# Nanobody design against a Nostocales monooxygenase

The target was a monooxygenase from Nostocales, possibly a single domain of it.

Target sequence: MGLKLLQINFPFNGPWGNEMAQAYSELAHKLSETPGLLCKIWIENPNYGETGGIYLFEDTSSLDTFLTEHITRLKSFGIENISAKQFDVNEQLTQITGEKLNWGTFSS

Starting nanobody, numbered sequentially rather than by an antibody scheme: QVQLQESGGGLVQAGGSLRLSCAASGRTSTLQILGWFRQAPGKEREFVATILSKNDFTYYTDSVKGRFTISRDNAKNTVYLQMNSLKPDDTAVYYCAASSLMTWELDDENKYSYWGQGTQVTVSS

The predicted pose of the binder on its target:
């Protein structure tokens, strides 16, 4: 059972930056209670009109459960052209390059 | 702060139409969702329709789909509810509601922070 990464991107019309943080703070708090989710890096690019997240999960089962629910939810809000990709994390290499982010707390 | 004021309610015969308006004022640029709820006498308030301010996506309760249309005019900070093919069961006080917080539960009244005073719609048979 190794760490799993979910990458999600989709077109987005805003809000951005501080306005996004304010508008999405309640959803972020709810997201933090997601079973098996270790971290979400919220990503945004106003110049391309795109947002999404990089999600780190402790196992495949947790990722699959979340992904099924989340894609359905995004679509039900009119979000289209969703890119969702799953990856295994190469933990040995990531440990070497992850010291500044204290990566060892995820893989120990 | 956001203030919401409904208008356009009234008495109409079954099969008729009405258009409700909700004028928003104050810090309206932060609004993420705007919608309509209604409350019939002796009943709990129920969700009718919501529009997402950023992409204009709309969501309706089943009993009004195909008959009601929510829309908005950004320049006027106004949300509309066009109600067609009205039935006596549509009789209620209609409330405009909004929030600056995005939520997955668009039909949950507890997710809406700002409310208007309501406008009465009466549909006679």
């Amino acid at each position: 059972m190794g760490l799993k990464l979910l990458q999600i991107n989709f077109p987005f019309n805003g809000p951005w930056g501080n306005e996004m943080a304010q508008a999405y703070s309640e959803l972020a708090h709810k997201l933090s209670e997601t079973p098996g989710l270790l971290c979400k890096i919220w990503i945004e690019n106003p110049n391309y009109g795109e947002t999404g997240g990089i999600y780190l999960f402790e196992d495949t089962s947790s990722l699959d459960t979340f992904l099924t629910e989340h894609i359905t939810r995004l679509k039900s809000f009119g979000i289209e052209n969703i890119s969702a990709k799953q990856f295994d994390v190469n933990e040995q290499l990531t440990q070497i390059t992850g010291e500044k982010l204290n990566w060892g707390t995820f893989s120990s | 702060q956001v203030q919401l004021q409904e208008s356009g309610g009234g008495l109409v015969q079954a099969g008729g139409s009405l258009r409700l308006s909700c004028a928003a004022s104050g810090r309206t640029s932060t609004l993420q969702i705007l919608g309509w709820f209604r409350q019939a006498p002796g009943k709990e308030r129920e969700f009718v329709a919501t529009i997402l301010s950023k992409n204009d996506f709309t969501y309706y309760t089943d009993s009004v789909k195909g008959r009601f249309t929510i829309s908005r005019d950004n320049a006027k900070n106004t949300v509309y509810l066009q109600m067609n093919s009205l039935k006596p069961d549509d009789t209620a006080v209609y409330y405009c509601a909004a929030s600056s917080l995005m939520t997955w539960e668009l039909d949950d009244e507890n997710k809406y922070s700002y409310w208007g005073q309501g406008t009465q719609v009466t549909v006679s048979s």

All structures and binding outcomes here were computed, and none was measured.

## 1. K54E

The binder's Lys54, in CDR2, lay against target Gly14 and Pro15, formed a salt bridge with Glu19 and hydrogen-bonded through its backbone to Asn13. With glutamate there, the design was predicted to bind better and became the reference, the best design so far. Glu54 kept the backbone bond, added hydrogen bonds to Asn13's backbone and side chain, and packed against Phe12 and Asn13. This closer polar fit probably outweighed the lost salt bridge.

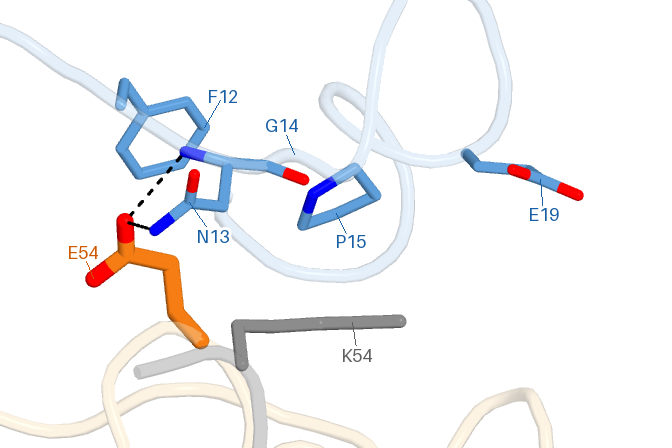
K54E beside target Phe12, Asn13, Gly14, Pro15 and Glu19, with the old side chain gray, the new one orange and target residues blue. Each close-up shows one of several predicted models, with close polar atoms joined by dashes; the discussion ignores those that don't recur across predictions.

## 2. F57H

Phe57 of CDR2 rested on target Ser76, Phe77 and Gly78. The histidine variant was predicted to bind better, so the reference now carried K54E+F57H. His57 still touched Phe77 and Gly78 and also hydrogen-bonded to the Ser76 backbone. A ring with polar nitrogens apparently suited this helix end, where backbone groups were available.

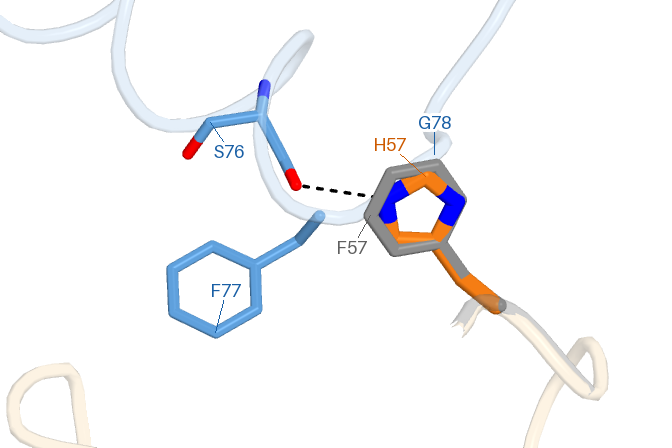
F57H with target Ser76, Phe77 and Gly78.

## 3. E105Q

In CDR3, Glu105 formed a salt bridge with target Lys30. Its neutral counterpart, glutamine, was predicted to bind worse, and the reference stood. Gln105 only grazed Lys30, suggesting that the negative charge had been useful.

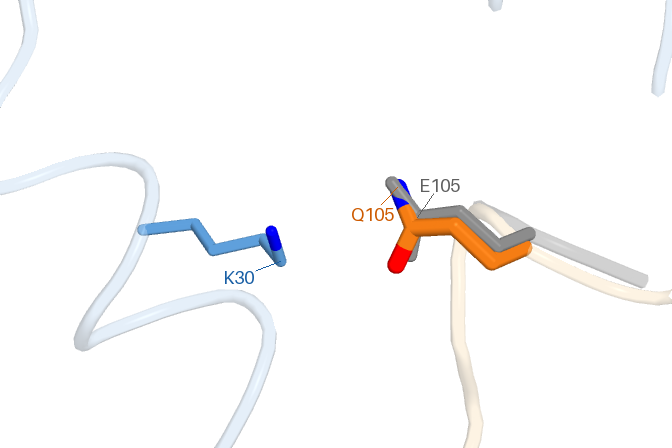
E105Q next to target Lys30.

## 4. T103W

Thr103 of CDR3 made only marginal contact with target Leu27 and Phe77. With tryptophan, the design was predicted to bind about as well, and the replacement was not kept. Trp103 reached target Glu26, but a ring against that charged side chain seemed to add little.

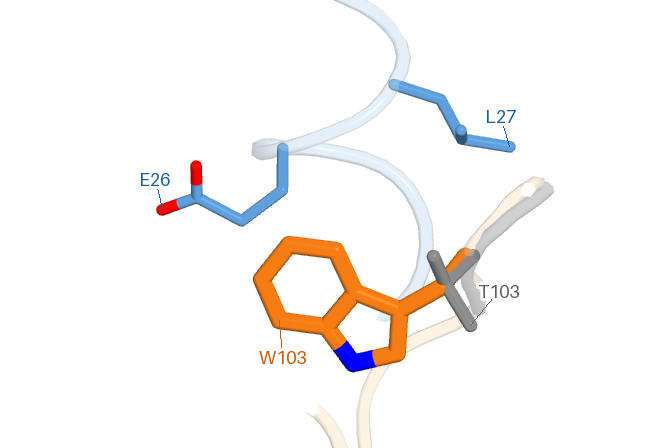
T103W with target Glu26 and Leu27.

## 5. L106F

The binder's Leu106, also in CDR3, leaned on target Phe77. Phenylalanine in its place was predicted to bind worse and was dropped. It met the same target residue, so the contacts did not explain the decline.

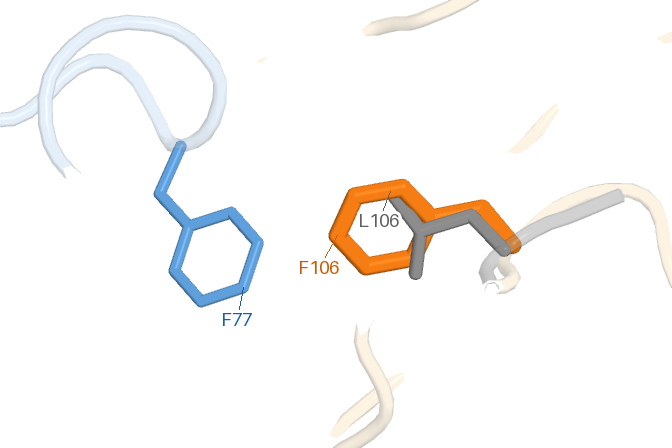
L106F beside target Phe77.

## 6. E54Y

This round returned to the binder's Glu54, which packed against target Phe12 and Asn13 and hydrogen-bonded to the latter. The tyrosine variant was predicted to bind worse than the reference, so glutamate stayed. Tyr54 touched only Phe12. Elsewhere, binder Asn55 lost its bond to target Gly78, and binder Leu101 left target Ala23. Ring packing was probably a poor substitute for the bonds to Asn13.

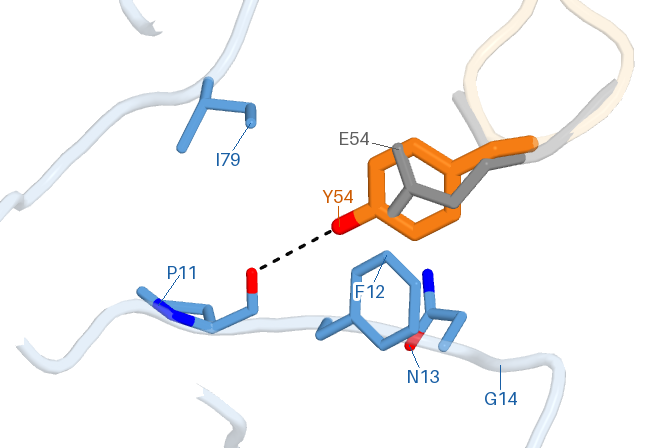
E54Y among target Pro11, Phe12, Asn13, Gly14 and Ile79.

## 7. W104R

Trp104 of CDR3 spanned two target helices, contacting Leu27, Lys30 and Leu31 on one and Arg73 and Phe77 on the other. Arginine here was predicted to bind far worse and was discarded. The variant could not be placed reliably on the target, leaving no contacts to interpret. Plausibly, it removed a hydrophobic anchor while bringing positive charge near target Lys30 and Arg73.

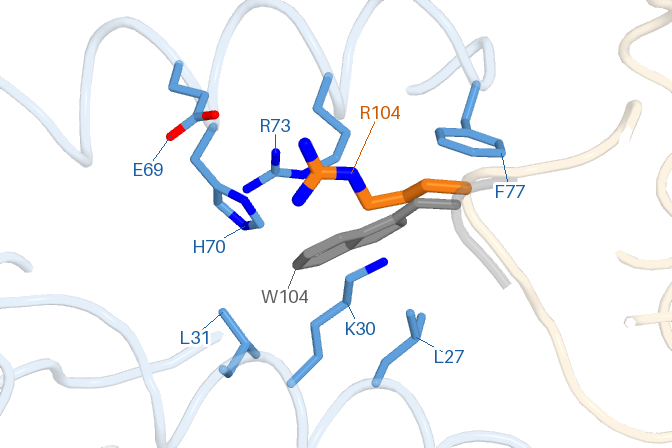
W104R laid onto the reference pose, with target Leu27, Lys30, Leu31, Arg73 and Phe77.

## 8. N55L

Asn55 of CDR2 hydrogen-bonded to the backbone of target Phe77 and Gly78. With the similarly sized leucine, the design was predicted to bind far worse, and the reference held. Leu55 packed against Phe77 and Ile79, but its side chain could not form those bonds. Neighboring binder Glu54 traded target Phe12 for Gly14 and lost part of its bonding to Asn13, suggesting that Asn55 also helped position the loop.

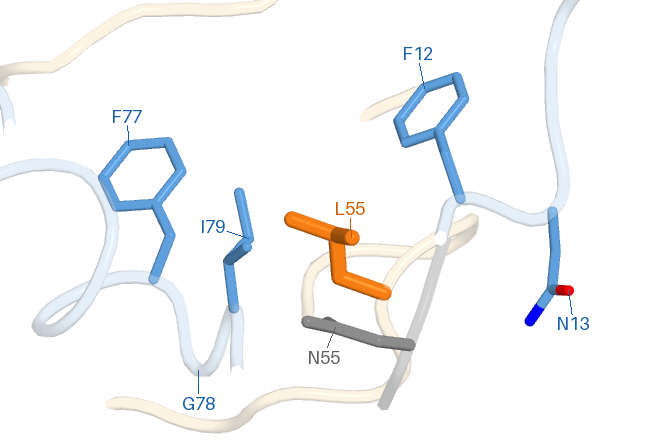
N55L near target Asn13, Phe77, Gly78 and Ile79.

## 9. M102F

In CDR3, Met102 shared a backbone hydrogen bond with target Ala23 and nestled against Tyr24, Leu27 and Phe77. The phenylalanine replacement was predicted to bind worse and was not adopted. Phe102 kept all these contacts, but binder Trp104 lost touch with target Leu31. The rigid ring may have fitted less easily than flexible methionine and displaced the tryptophan.

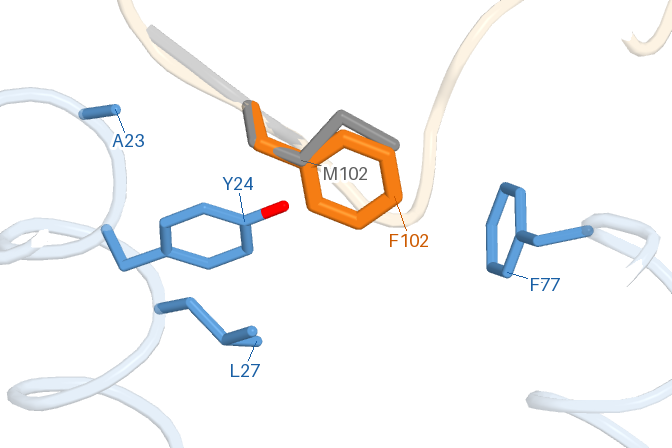
M102F with target Ala23, Tyr24, Leu27 and Phe77.

## 10. T103Y

The binder's Thr103, just brushing target Leu27 and Phe77, was next changed to tyrosine. The design was predicted to bind much as before, so threonine remained. Like tryptophan, Tyr103 lay against target Glu26 with no net benefit. Binder Glu105 also lost its salt bridge to target Lys30. Either the new packing offset that loss, or the bridge alone did not account for the E105Q result.

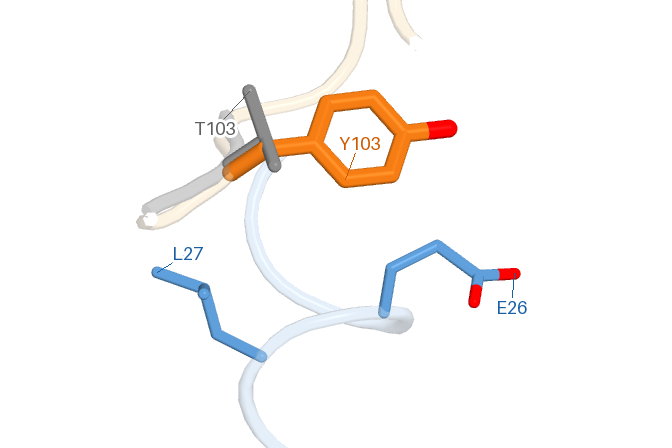
T103Y beside target Glu26 and Leu27.

## 11. N55P

Proline replaced the binder's Asn55, the hydrogen-bond partner of the target backbone at Phe77 and Gly78. This variant was predicted to bind worse and was set aside. Pro55 touched Gly78 and Ile79 but could donate no hydrogen bond, and binder Glu54 again lost some bonding to target Asn13. Both losses probably contributed, though the contacts did not show why proline cost less than leucine.

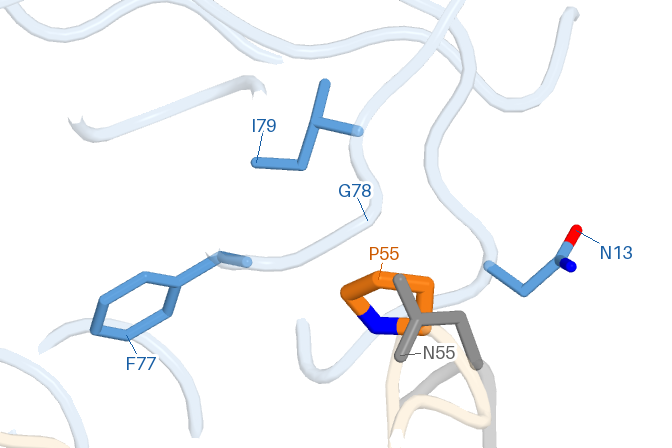
N55P with target Asn13, Phe77, Gly78 and Ile79.

## 12. W104Q

The binder's Trp104, lying against target Leu27, Lys30, Leu31, Arg73 and Phe77, was exchanged for glutamine. The variant was predicted to bind far worse, leaving the reference unchanged. As with arginine, no dependable binding arrangement emerged. Since glutamine is neutral, the likelier shared cause was loss of the large hydrophobic ring rather than charge repulsion.

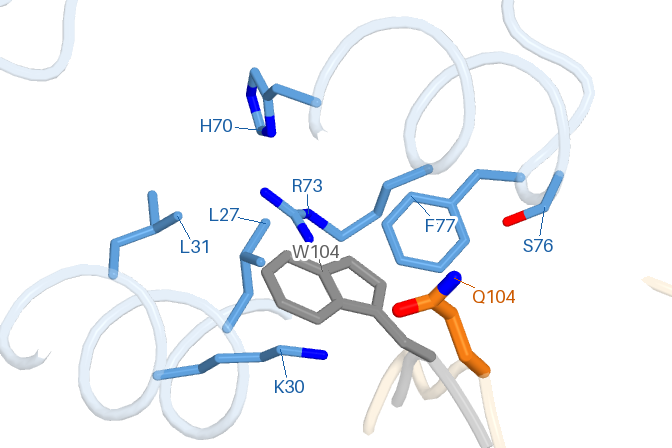
W104Q with target Leu27, Lys30, Leu31, His70, Arg73 and Phe77.

## 13. N55W

This round put tryptophan in place of binder Asn55, which bonded to the target's Phe77 and Gly78 backbone. The resulting design was predicted to bind far worse and went no further. Trp55 packed against target Phe12, Phe77 and Ile79, but the asparagine's bonds were gone, as was part of binder Glu54's bonding to target Asn13. Extra hydrophobic surface apparently could not compensate.

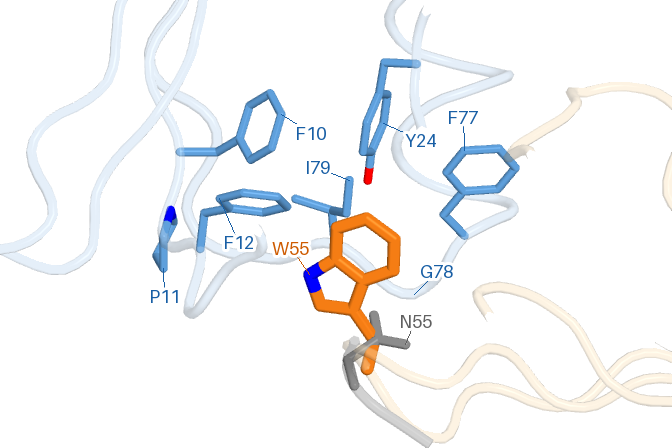
N55W among target Phe12, Tyr24, Phe77, Gly78 and Ile79.

## 14. W104F

Phenylalanine was tried in place of binder Trp104, against target Leu27, Lys30, Leu31, Arg73 and Phe77. It was predicted to bind worse, and tryptophan was retained. Phe104 reached the same residues and cost less than arginine or glutamine had. An aromatic ring seemed to preserve the anchor, with the larger indole probably filling the site more completely.

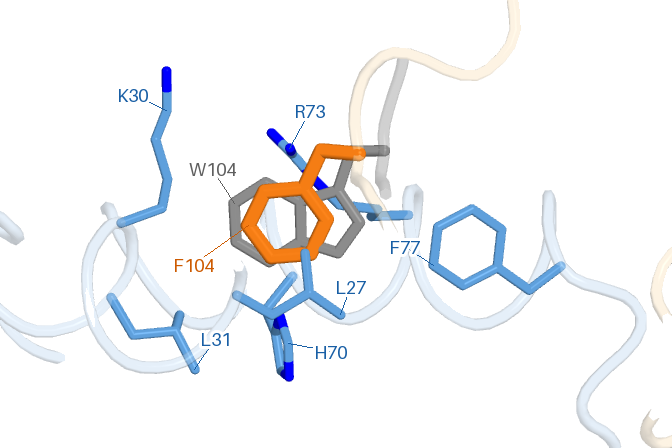
W104F with target Leu27, Lys30, Leu31, His70, Arg73 and Phe77.

## 15. N55V

The binder's Asn55, hydrogen-bonded to the backbone at target Phe77 and Gly78, became valine. This design was predicted to bind far worse and was passed over. Val55 scarcely reached Phe77, while binder Glu54 lost target Phe12 and some bonding to Asn13. Small and large replacements had now both fared poorly, pointing to the missing amide more than to size.

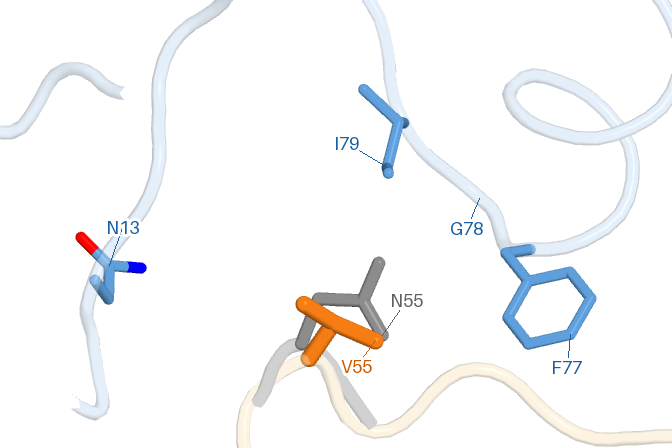
N55V near target Asn13, Phe77, Gly78 and Ile79.

## 16. S100Y

Ser100 of CDR3 had only a glancing contact with target Ala23. With tyrosine, the design was predicted to bind worse, so serine stayed. Tyr100 was likewise only at the fringe of Ala23, and the contacts offered no explanation.

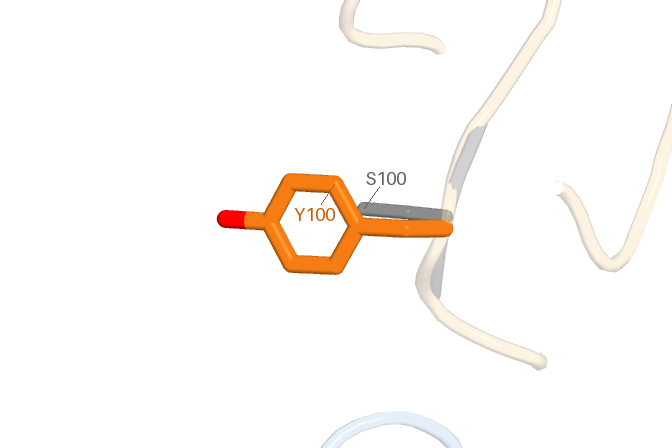
S100Y, with no target residue close enough to be drawn.

## What the predictions favored

The best design carried K54E+F57H. It was predicted to bind far better than the starting nanobody, and its interface was modelled with confidence.

Final sequence: QVQLQESGGGLVQAGGSLRLSCAASGRTSTLQILGWFRQAPGKEREFVATILSENDHTYYTDSVKGRFTISRDNAKNTVYLQMNSLKPDDTAVYYCAASSLMTWELDDENKYSYWGQGTQVTVSS

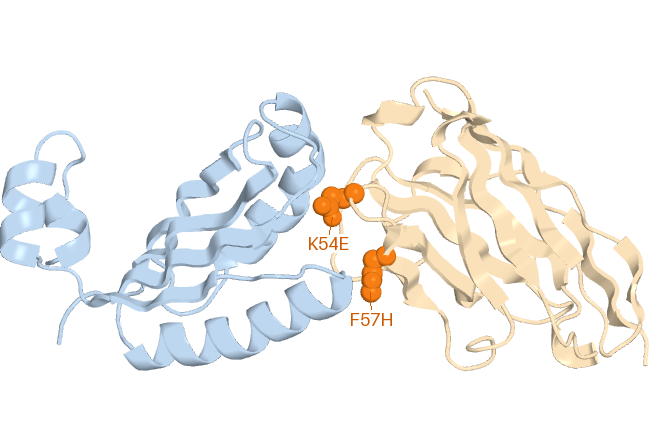
The final complex, with the target pale blue, the binder pale orange and the changed side chains as orange spheres.

Against the target's helices, the predictions favored hydrophobic CDR3 side chains: a large aromatic anchor at 104, preferably tryptophan, with methionine at 102 and leucine at 106. Glutamate was preferred to glutamine at 105, facing target Lys30. Binder Gln32, Leu52 and Leu101 also made contact but were never varied.

Along the target's loops and helix end, the predictions favored hydrogen-bonding side chains in CDR2: Glu54 for target Asn13, Asn55 for the Phe77 and Gly78 backbone, and His57 for the Ser76 backbone.

They argued against arginine or glutamine at binder position 104, nonpolar residues at 55, and the aromatic replacements tried at 54, 100, 102 and 106. Larger rings at 103 brought no predicted gain.